# Designing a minibinder against a DUF924 family protein

This site on a DUF924 family protein from Erythrobacteraceae mixes two kinds of chemistry. Phenylalanines and leucines lie beside charged side chains and exposed backbone, so a binder has to cover a greasy surface without stranding polar groups away from water. The binder here is a helical minibinder of 63 residues. All structures are computed models of the complex, and all binding outcomes are predictions drawn from them, not measurements.

Target sequence: MSAGANDLPETAKAVLHFWFFELGPKDWFSASDELDRTIRERFGAVLDQASDGRLDDWSRSPTGLVALVIVLDQFSRNIHRGTARAYAQDEKAQGLTCEAIERRLNANLGVDARQFLYMPLMHAEDIELQRLSVQKFSALAQASADTVDFALRHRDIVEEYGRFPYRNAVLGRDSTEHERAFIEREGNPFG

Starting binder: SEEPYEDFWKQVEDMVEEGRSAEAIQKVFRGFLKEQGNSPKAIRMVKFLKLLALAKYPELVKQ

Predicted starting complex, target first:
Amino acid sequence: MSAGANDLPETAKAVLHFWFFELGPKDWFSASDELDRTIRERFGAVLDQASDGRLDDWSRSPTGLVALVIVLDQFSRNIHRGTARAYAQDEKAQGLTCEAIERRLNANLGVDARQFLYMPLMHAEDIELQRLSVQKFSALAQASADTVDFALRHRDIVEEYGRFPYRNAVLGRDSTEHERAFIEREGNPFG
Amino acid sequence: SEEPYEDFWKQVEDMVEEGRSAEAIQKVFRGFLKEQGNSPKAIRMVKFLKLLALAKYPELVKQ
Repeated sequence: MSAGANDLPETAKAVLHFWFFELGPKDWFSASDELDRTIRERFGAVLDQASDGRLDDWSRSPTGLVALVIVLDQFSRNIHRGTARAYAQDEKAQGLTCEAIERRLNANLGVDARQFLYMPLMHAEDIELQRLSVQKFSALAQASADTVDFALRHRDIVEEYGRFPYRNAVLGRDSTEHERAFIEREGNPFG
Repeated sequence: SEEPYEDFWKQVEDMVEEGRSAEAIQKVFRGFLKEQGNSPKAIRMVKFLKLLALAKYPELVKQ
């Protein structure tokens, strides 16, 4: 056996070490100002580079791709919470996820890595990507029942409204009467 | 070393440099993982080591 062309860049390794070893499920699913600050301090420059396309070569391997998707989909939310910038990289992350599935880069990933690779689909304001999200998270069902519930709940909102109404204010989008009723009743149901 | 897995990962890298078979290295890798306890940190370490193996030595995680 020899080391292959699949060597992981050191910064991608640092992202994976942080997300999967330093953090665990309790950290992933709870809002925390301290976690947000830590991610901003350690990975703010990494998000800037990823947003600029300078880390796109991470996508050459399954593990580098997972690291890149976490930066674009997860760290963007931690660093820019409460602003439109939190969502600014969502379409890029969604494209990477779709490409990975087409190329079968997900095939040998463990459950937790696949969960975060698929997460951009759950965040998409696109009904076809929402349907793919449910398909992928249902296939993970034995390992992550809570994530399947999140996928179903996100899909139902996009199926009804075409978008996430609770994002309208931060994105500068006018709400319809139907959407205002939802926002008044539910707020942001995912925190 | 600063992390409990670093000495072990060095051992894996050394076995690769020595030209040991994928099967031999796989047995050592799986044996180390099996010896870890079930604490939350041990479980996360196992998951991370599997990601490192997939990135650098994909033969270790193939069926």

The starting binder meets the target mainly through helix 3, with further contacts from helix 1 and the C-terminal loop. Each variant is made from, and compared with, the best design so far, called the parent.

## Helix 3 and the C-terminal loop

R44->V, in binder helix 3, is predicted to bind more weakly than the parent. The arginine lies against target F21 and hydrogen-bonds to the backbone of target F21 and L23, which a valine side chain cannot do. Losing those bonds is a plausible cause, but the variant cannot be placed reliably on the target.

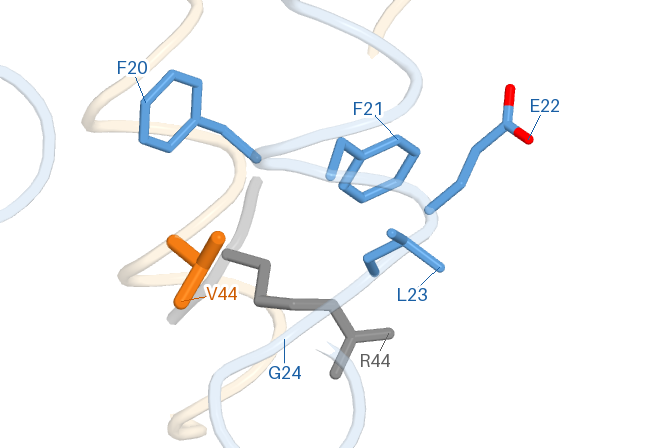
R44->V overlaid on the parent's pose near target F21 and L23, with the old side chain gray, the new one orange and target residues blue. These views use one predicted model apiece and draw its polar contacts as dashes; some don't hold up in repeat predictions, and the text doesn't count them.

One turn along the helix, F48->V also lowers predicted affinity. In the parent, the phenylalanine ring nestles among target K13, L16, H17 and F21. The variant's position is uncertain, but valine probably fills too little of this space, and its branched side chain is less suited to a helix.

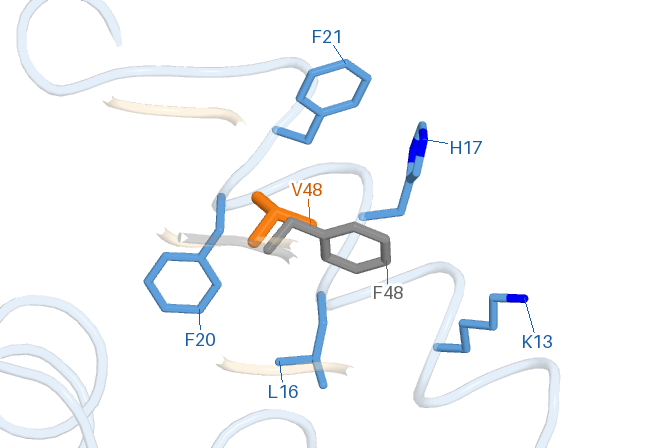
F48->V overlaid on the parent's pose, with target K13, L16, H17 and F21.

The paired loop mutations P58->H and E59->I are predicted to be damaging. Binder P58 has no consistent partner in the parent, while E59 rests against target M1. With no dependable model of the new complex, the contacts do not explain the loss, and neither mutation can be singled out.

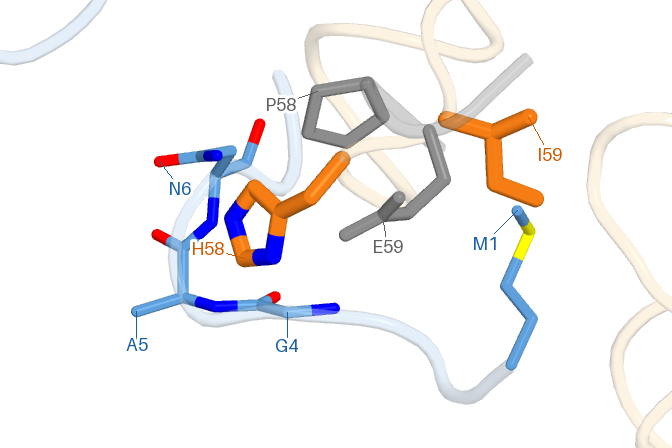
P58->H and E59->I overlaid on the parent's pose, near target M1, G4, A5 and N6.

Back in helix 3, F48->H is predicted to destabilize the complex. Histidine keeps a flat ring but is smaller and more polar than phenylalanine, so it probably makes a poorer neighbor for target L16 and F21. This inference rests on the parent's contacts, as the variant has no clear binding orientation. The starting design remains the parent.

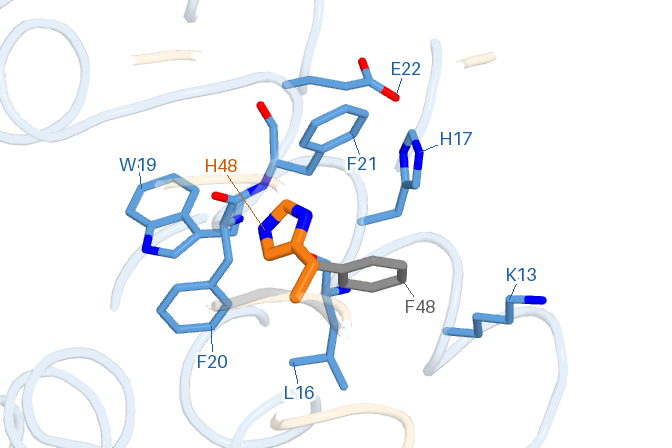
F48->H overlaid on the parent's pose, among target K13, L16, H17 and F21.

## Helix 1 beside target H17

W9->E, in binder helix 1, is predicted to bind far more tightly, and this variant becomes the parent. The tryptophan has no stable target contact, and the glutamate only grazes target H17, but the whole binder shifts. Binder L51 gains packing against target L16 and a backbone hydrogen bond to target T63. Meanwhile, binder Y5 loses its hydrogen bond to target H17, and binder K47 and A55 stop packing against target D112 and L8, respectively. The gain may come from this reseating, since the glutamate's own contact explains little.

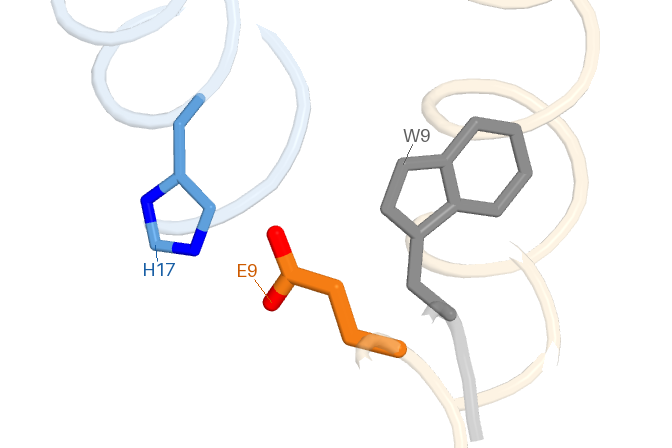
W9->E beside target H17, with the old binder overlaid on the new pose.

## The end of helix 3

K56->Q leaves predicted affinity about the same and is not kept. The binder's lysine only brushes target N6, and the glutamine finds no lasting partner, which suggests that this position contributes little.

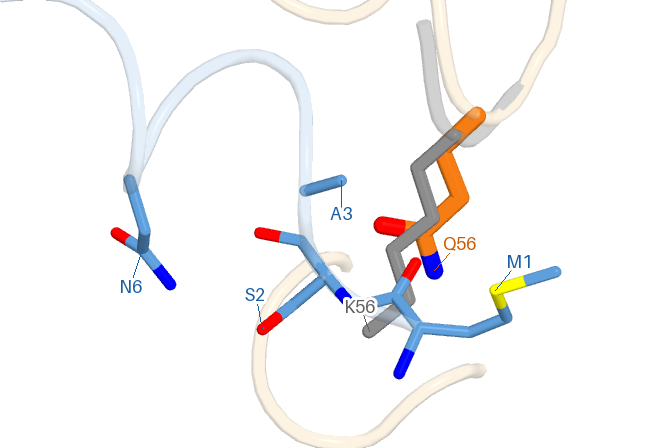
K56->Q near target M1, S2, A3 and N6.

With L51->F, predicted affinity is lower. The binder's leucine sits against target L16, F20, T63 and A113. Phenylalanine keeps those neighbors and also reaches target V66 and L109, but the backbone hydrogen bond to T63 disappears. The larger, stiffer side chain may disturb how the helix sits: touching more of the target need not mean fitting it better.

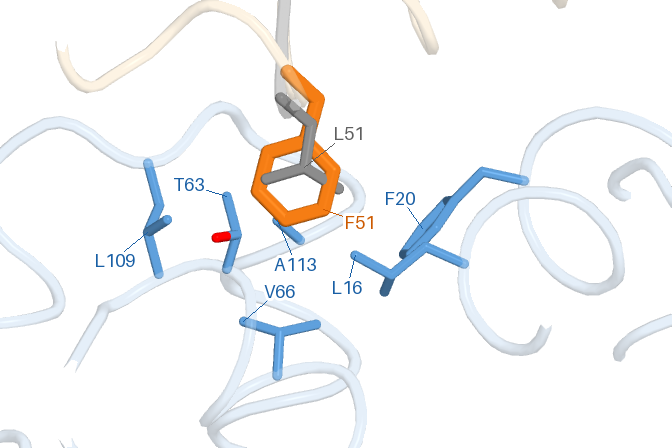
L51->F among target L16, F20, T63, V66, L109 and A113.

Together, L54->S and A55->E are predicted to be advantageous, and both pass into the new parent. Binder L54 packs against target N108, whereas the serine only skims target T63, N108 and L109. Position 55 trades target N6 for P62. Elsewhere, binder E9 gains a salt bridge to target K13, and L51 loses its backbone hydrogen bond to target T63, so that bond appears dispensable. Polar side chains may suit this edge of the site, but the effects of the two mutations cannot be separated.

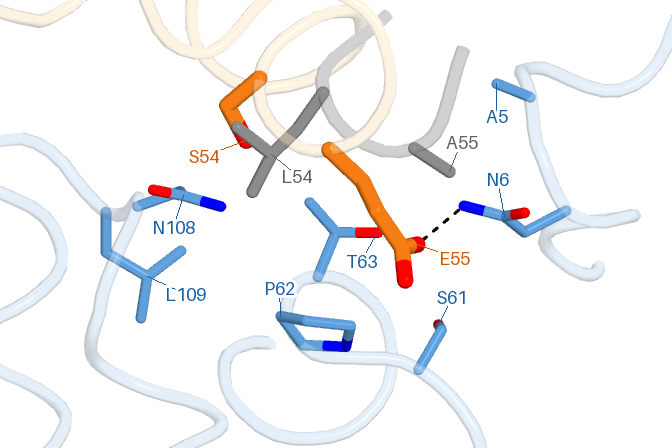
L54->S and A55->E with target N6, P62, T63, N108 and L109.

Combining E17->I in helix 1 with E55->F is predicted to weaken binding. Binder position 17 has no regular contact with the target before or after, while the phenylalanine at 55 gives up the glutamate's packing against target P62. That loss may matter, as may adding hydrophobic side chains with no target surface to cover.

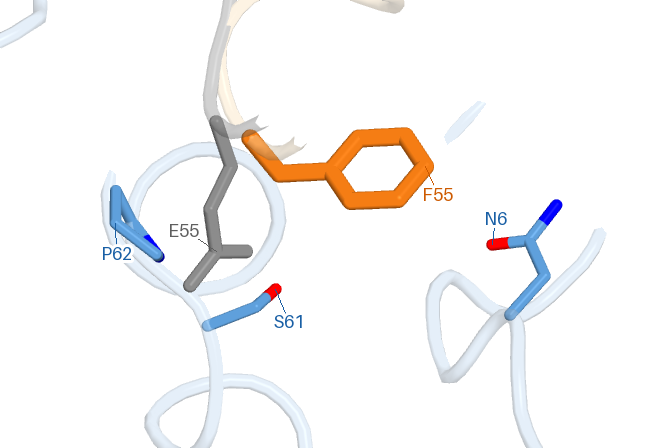
E55->F near target N6, S61 and P62.

The variant carrying L52->F and S54->Y is predicted to bind far more weakly. Binder position 52 lies against target K13 with either side chain. The tyrosine spreads over target P62, T63, N108 and L109 and hydrogen-bonds to the N108 backbone. Binder E9 and E55 also gain hydrogen bonds, to target H17 and S61 respectively. However, E9 loses its salt bridge to target K13, and binder P58 no longer rests on target N108. The added bulk may force a less favorable arrangement, though either ring, or both, could be responsible.

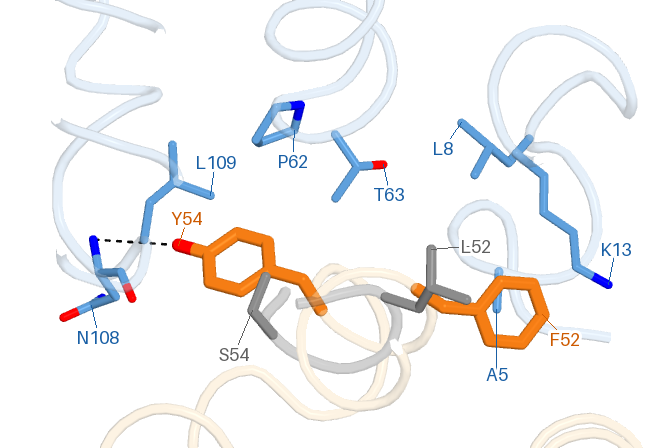
L52->F and S54->Y with target K13, P62, T63, N108 and L109.

## Helix 2 and the middle of helix 3

G31->A, in binder helix 2, is predicted to be tolerated, with no real change, and the parent stays. Alanine generally favors a helix more than glycine does, but neither residue engages the target here.

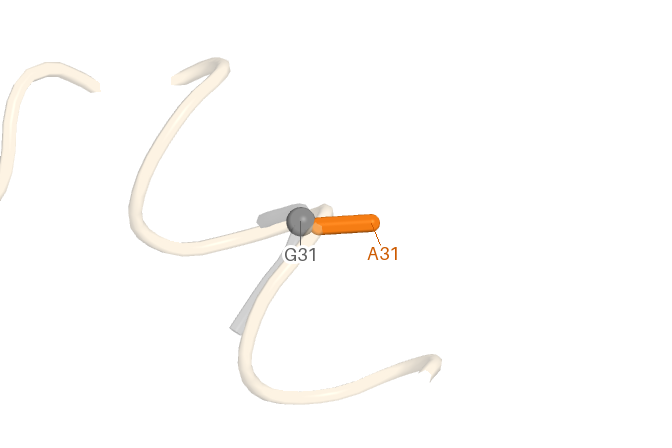
G31->A, with no target residue close enough to be drawn.

F48->W is predicted to destabilize the complex. Tryptophan touches the same target residues as phenylalanine (K13, L16, H17 and F21), but the salt bridge from binder E9 to K13 is lost, perhaps because the larger ring crowds the lysine. With valine and histidine also disfavored, this position seems to need both the size and the nonpolar character of phenylalanine.

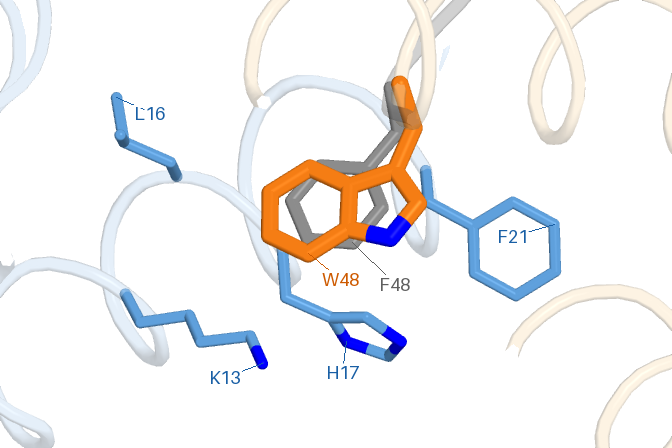
F48->W among target K13, L16, H17 and F21.

Reversing a charge on helix 2 with K34->E makes little difference to predicted affinity, and the mutation is not carried forward. Neither side chain holds a contact with the target, which probably explains the indifference.

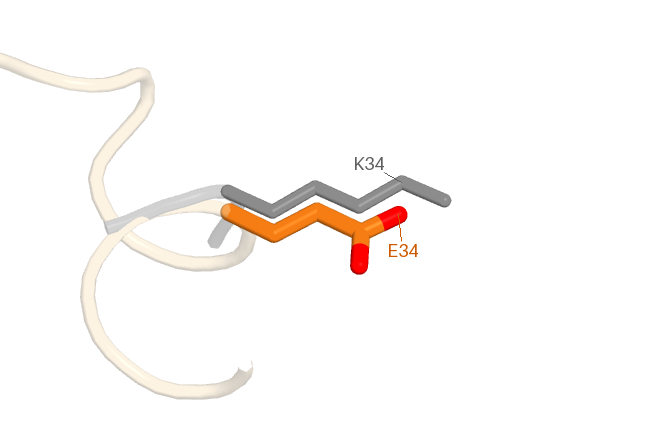
K34->E, with no target residue within drawing range.

## Helix 1 and the target backbone around F21

E17->L is predicted to bind about as tightly as the parent, which is retained. Binder position 17 makes no persistent contact as either residue. Its tolerance of leucine hints that E55->F was the costly part of the earlier pair, although isoleucine at 17 is not tested alone.

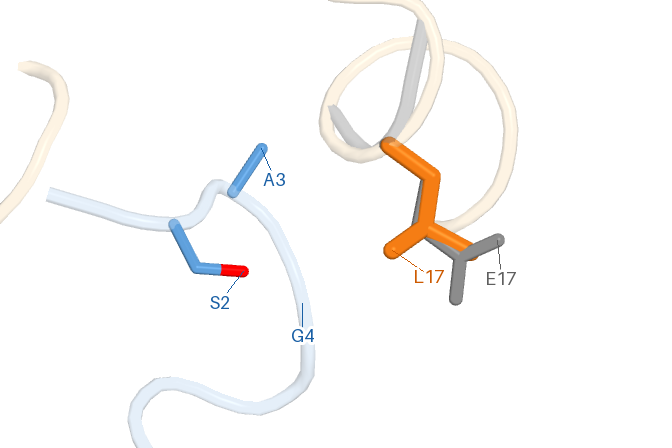
E17->L near target S2, A3 and G4.

E9->W restores the starting residue and is predicted to be roughly neutral, so the parent keeps E9. The salt bridge to target K13 gives way to tryptophan packing against target K13 and H17, which may compensate. The opposite mutation brings a large predicted gain in the starting design, where tryptophan lacks these contacts. The value of a residue here thus seems to depend on the pose and on the rest of the binder, which now includes S54 and E55.

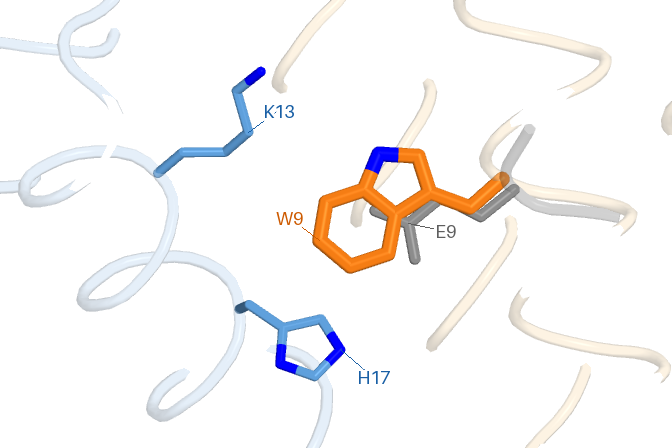
E9->W beside target K13 and H17.

D7->N in helix 1 and R20->A in the following loop leave predicted affinity essentially unchanged, and neither is adopted. Both binder positions lack regular target contacts before and after. A hydrogen bond appears between binder K62 and target N108, without evident benefit.

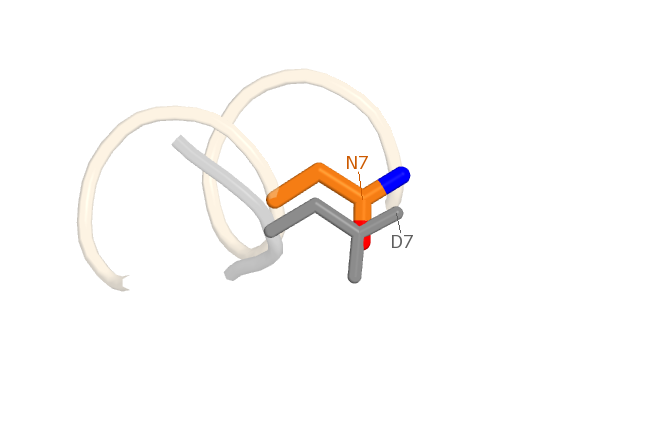
D7->N, with no target residue near enough to show.

Pairing E17->Q with R44->V is predicted to be severely damaging. The glutamine makes only glancing contact with target S2, where the glutamate has no partner. Valine at 44 still lies against target F21, but the arginine's hydrogen bonds to the backbone of F21 and L23 are gone. Since R44->V alone is also unfavorable in the starting design, their loss is the likelier cause, though E17->Q may contribute.

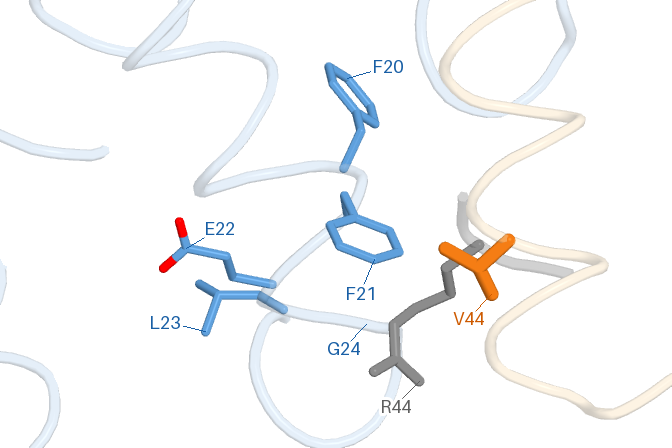
R44->V with target F20, F21, E22, L23 and G24.

## The whole interface

The best design carries W9->E, L54->S and A55->E. It is predicted to bind far more tightly than the starting design, and its interface is modeled with confidence.

Final binder: SEEPYEDFEKQVEDMVEEGRSAEAIQKVFRGFLKEQGNSPKAIRMVKFLKLLASEKYPELVKQ

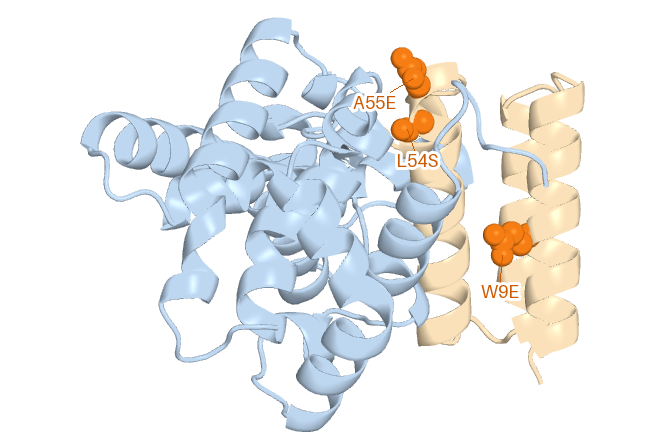
The final complex, with the target pale blue, the binder pale orange and the side chains that differ from the start as orange spheres.

The predictions favor an interface carried by binder helix 3. They prefer arginine at 44, reaching the backbone of target F21 and L23; phenylalanine at 48, among target K13, L16, H17 and F21; and leucine at 51, against target L16, F20 and T63. In the final model, binder Y5, K41 and M45 also surround target F21, and binder K47 forms a salt bridge with target D112, though no variant tests these positions.

Around that center, the favored design is largely polar. Binder E9 and E13 pair with target K13, although tryptophan serves about equally well at 9 in this background. Serine at 54 and glutamate at 55 are favored as a pair, near target N108 and P62. Binder positions 7, 17, 20, 31, 34 and 56 appear to allow some variation.

The predictions argue against trading R44 for a short hydrophobic residue, changing the size or polarity of F48, and replacing P58 and E59 together with histidine and isoleucine. They also disfavor every variant that adds aromatic bulk at 51, 52, 54 or 55, even when the new ring touches more of the target.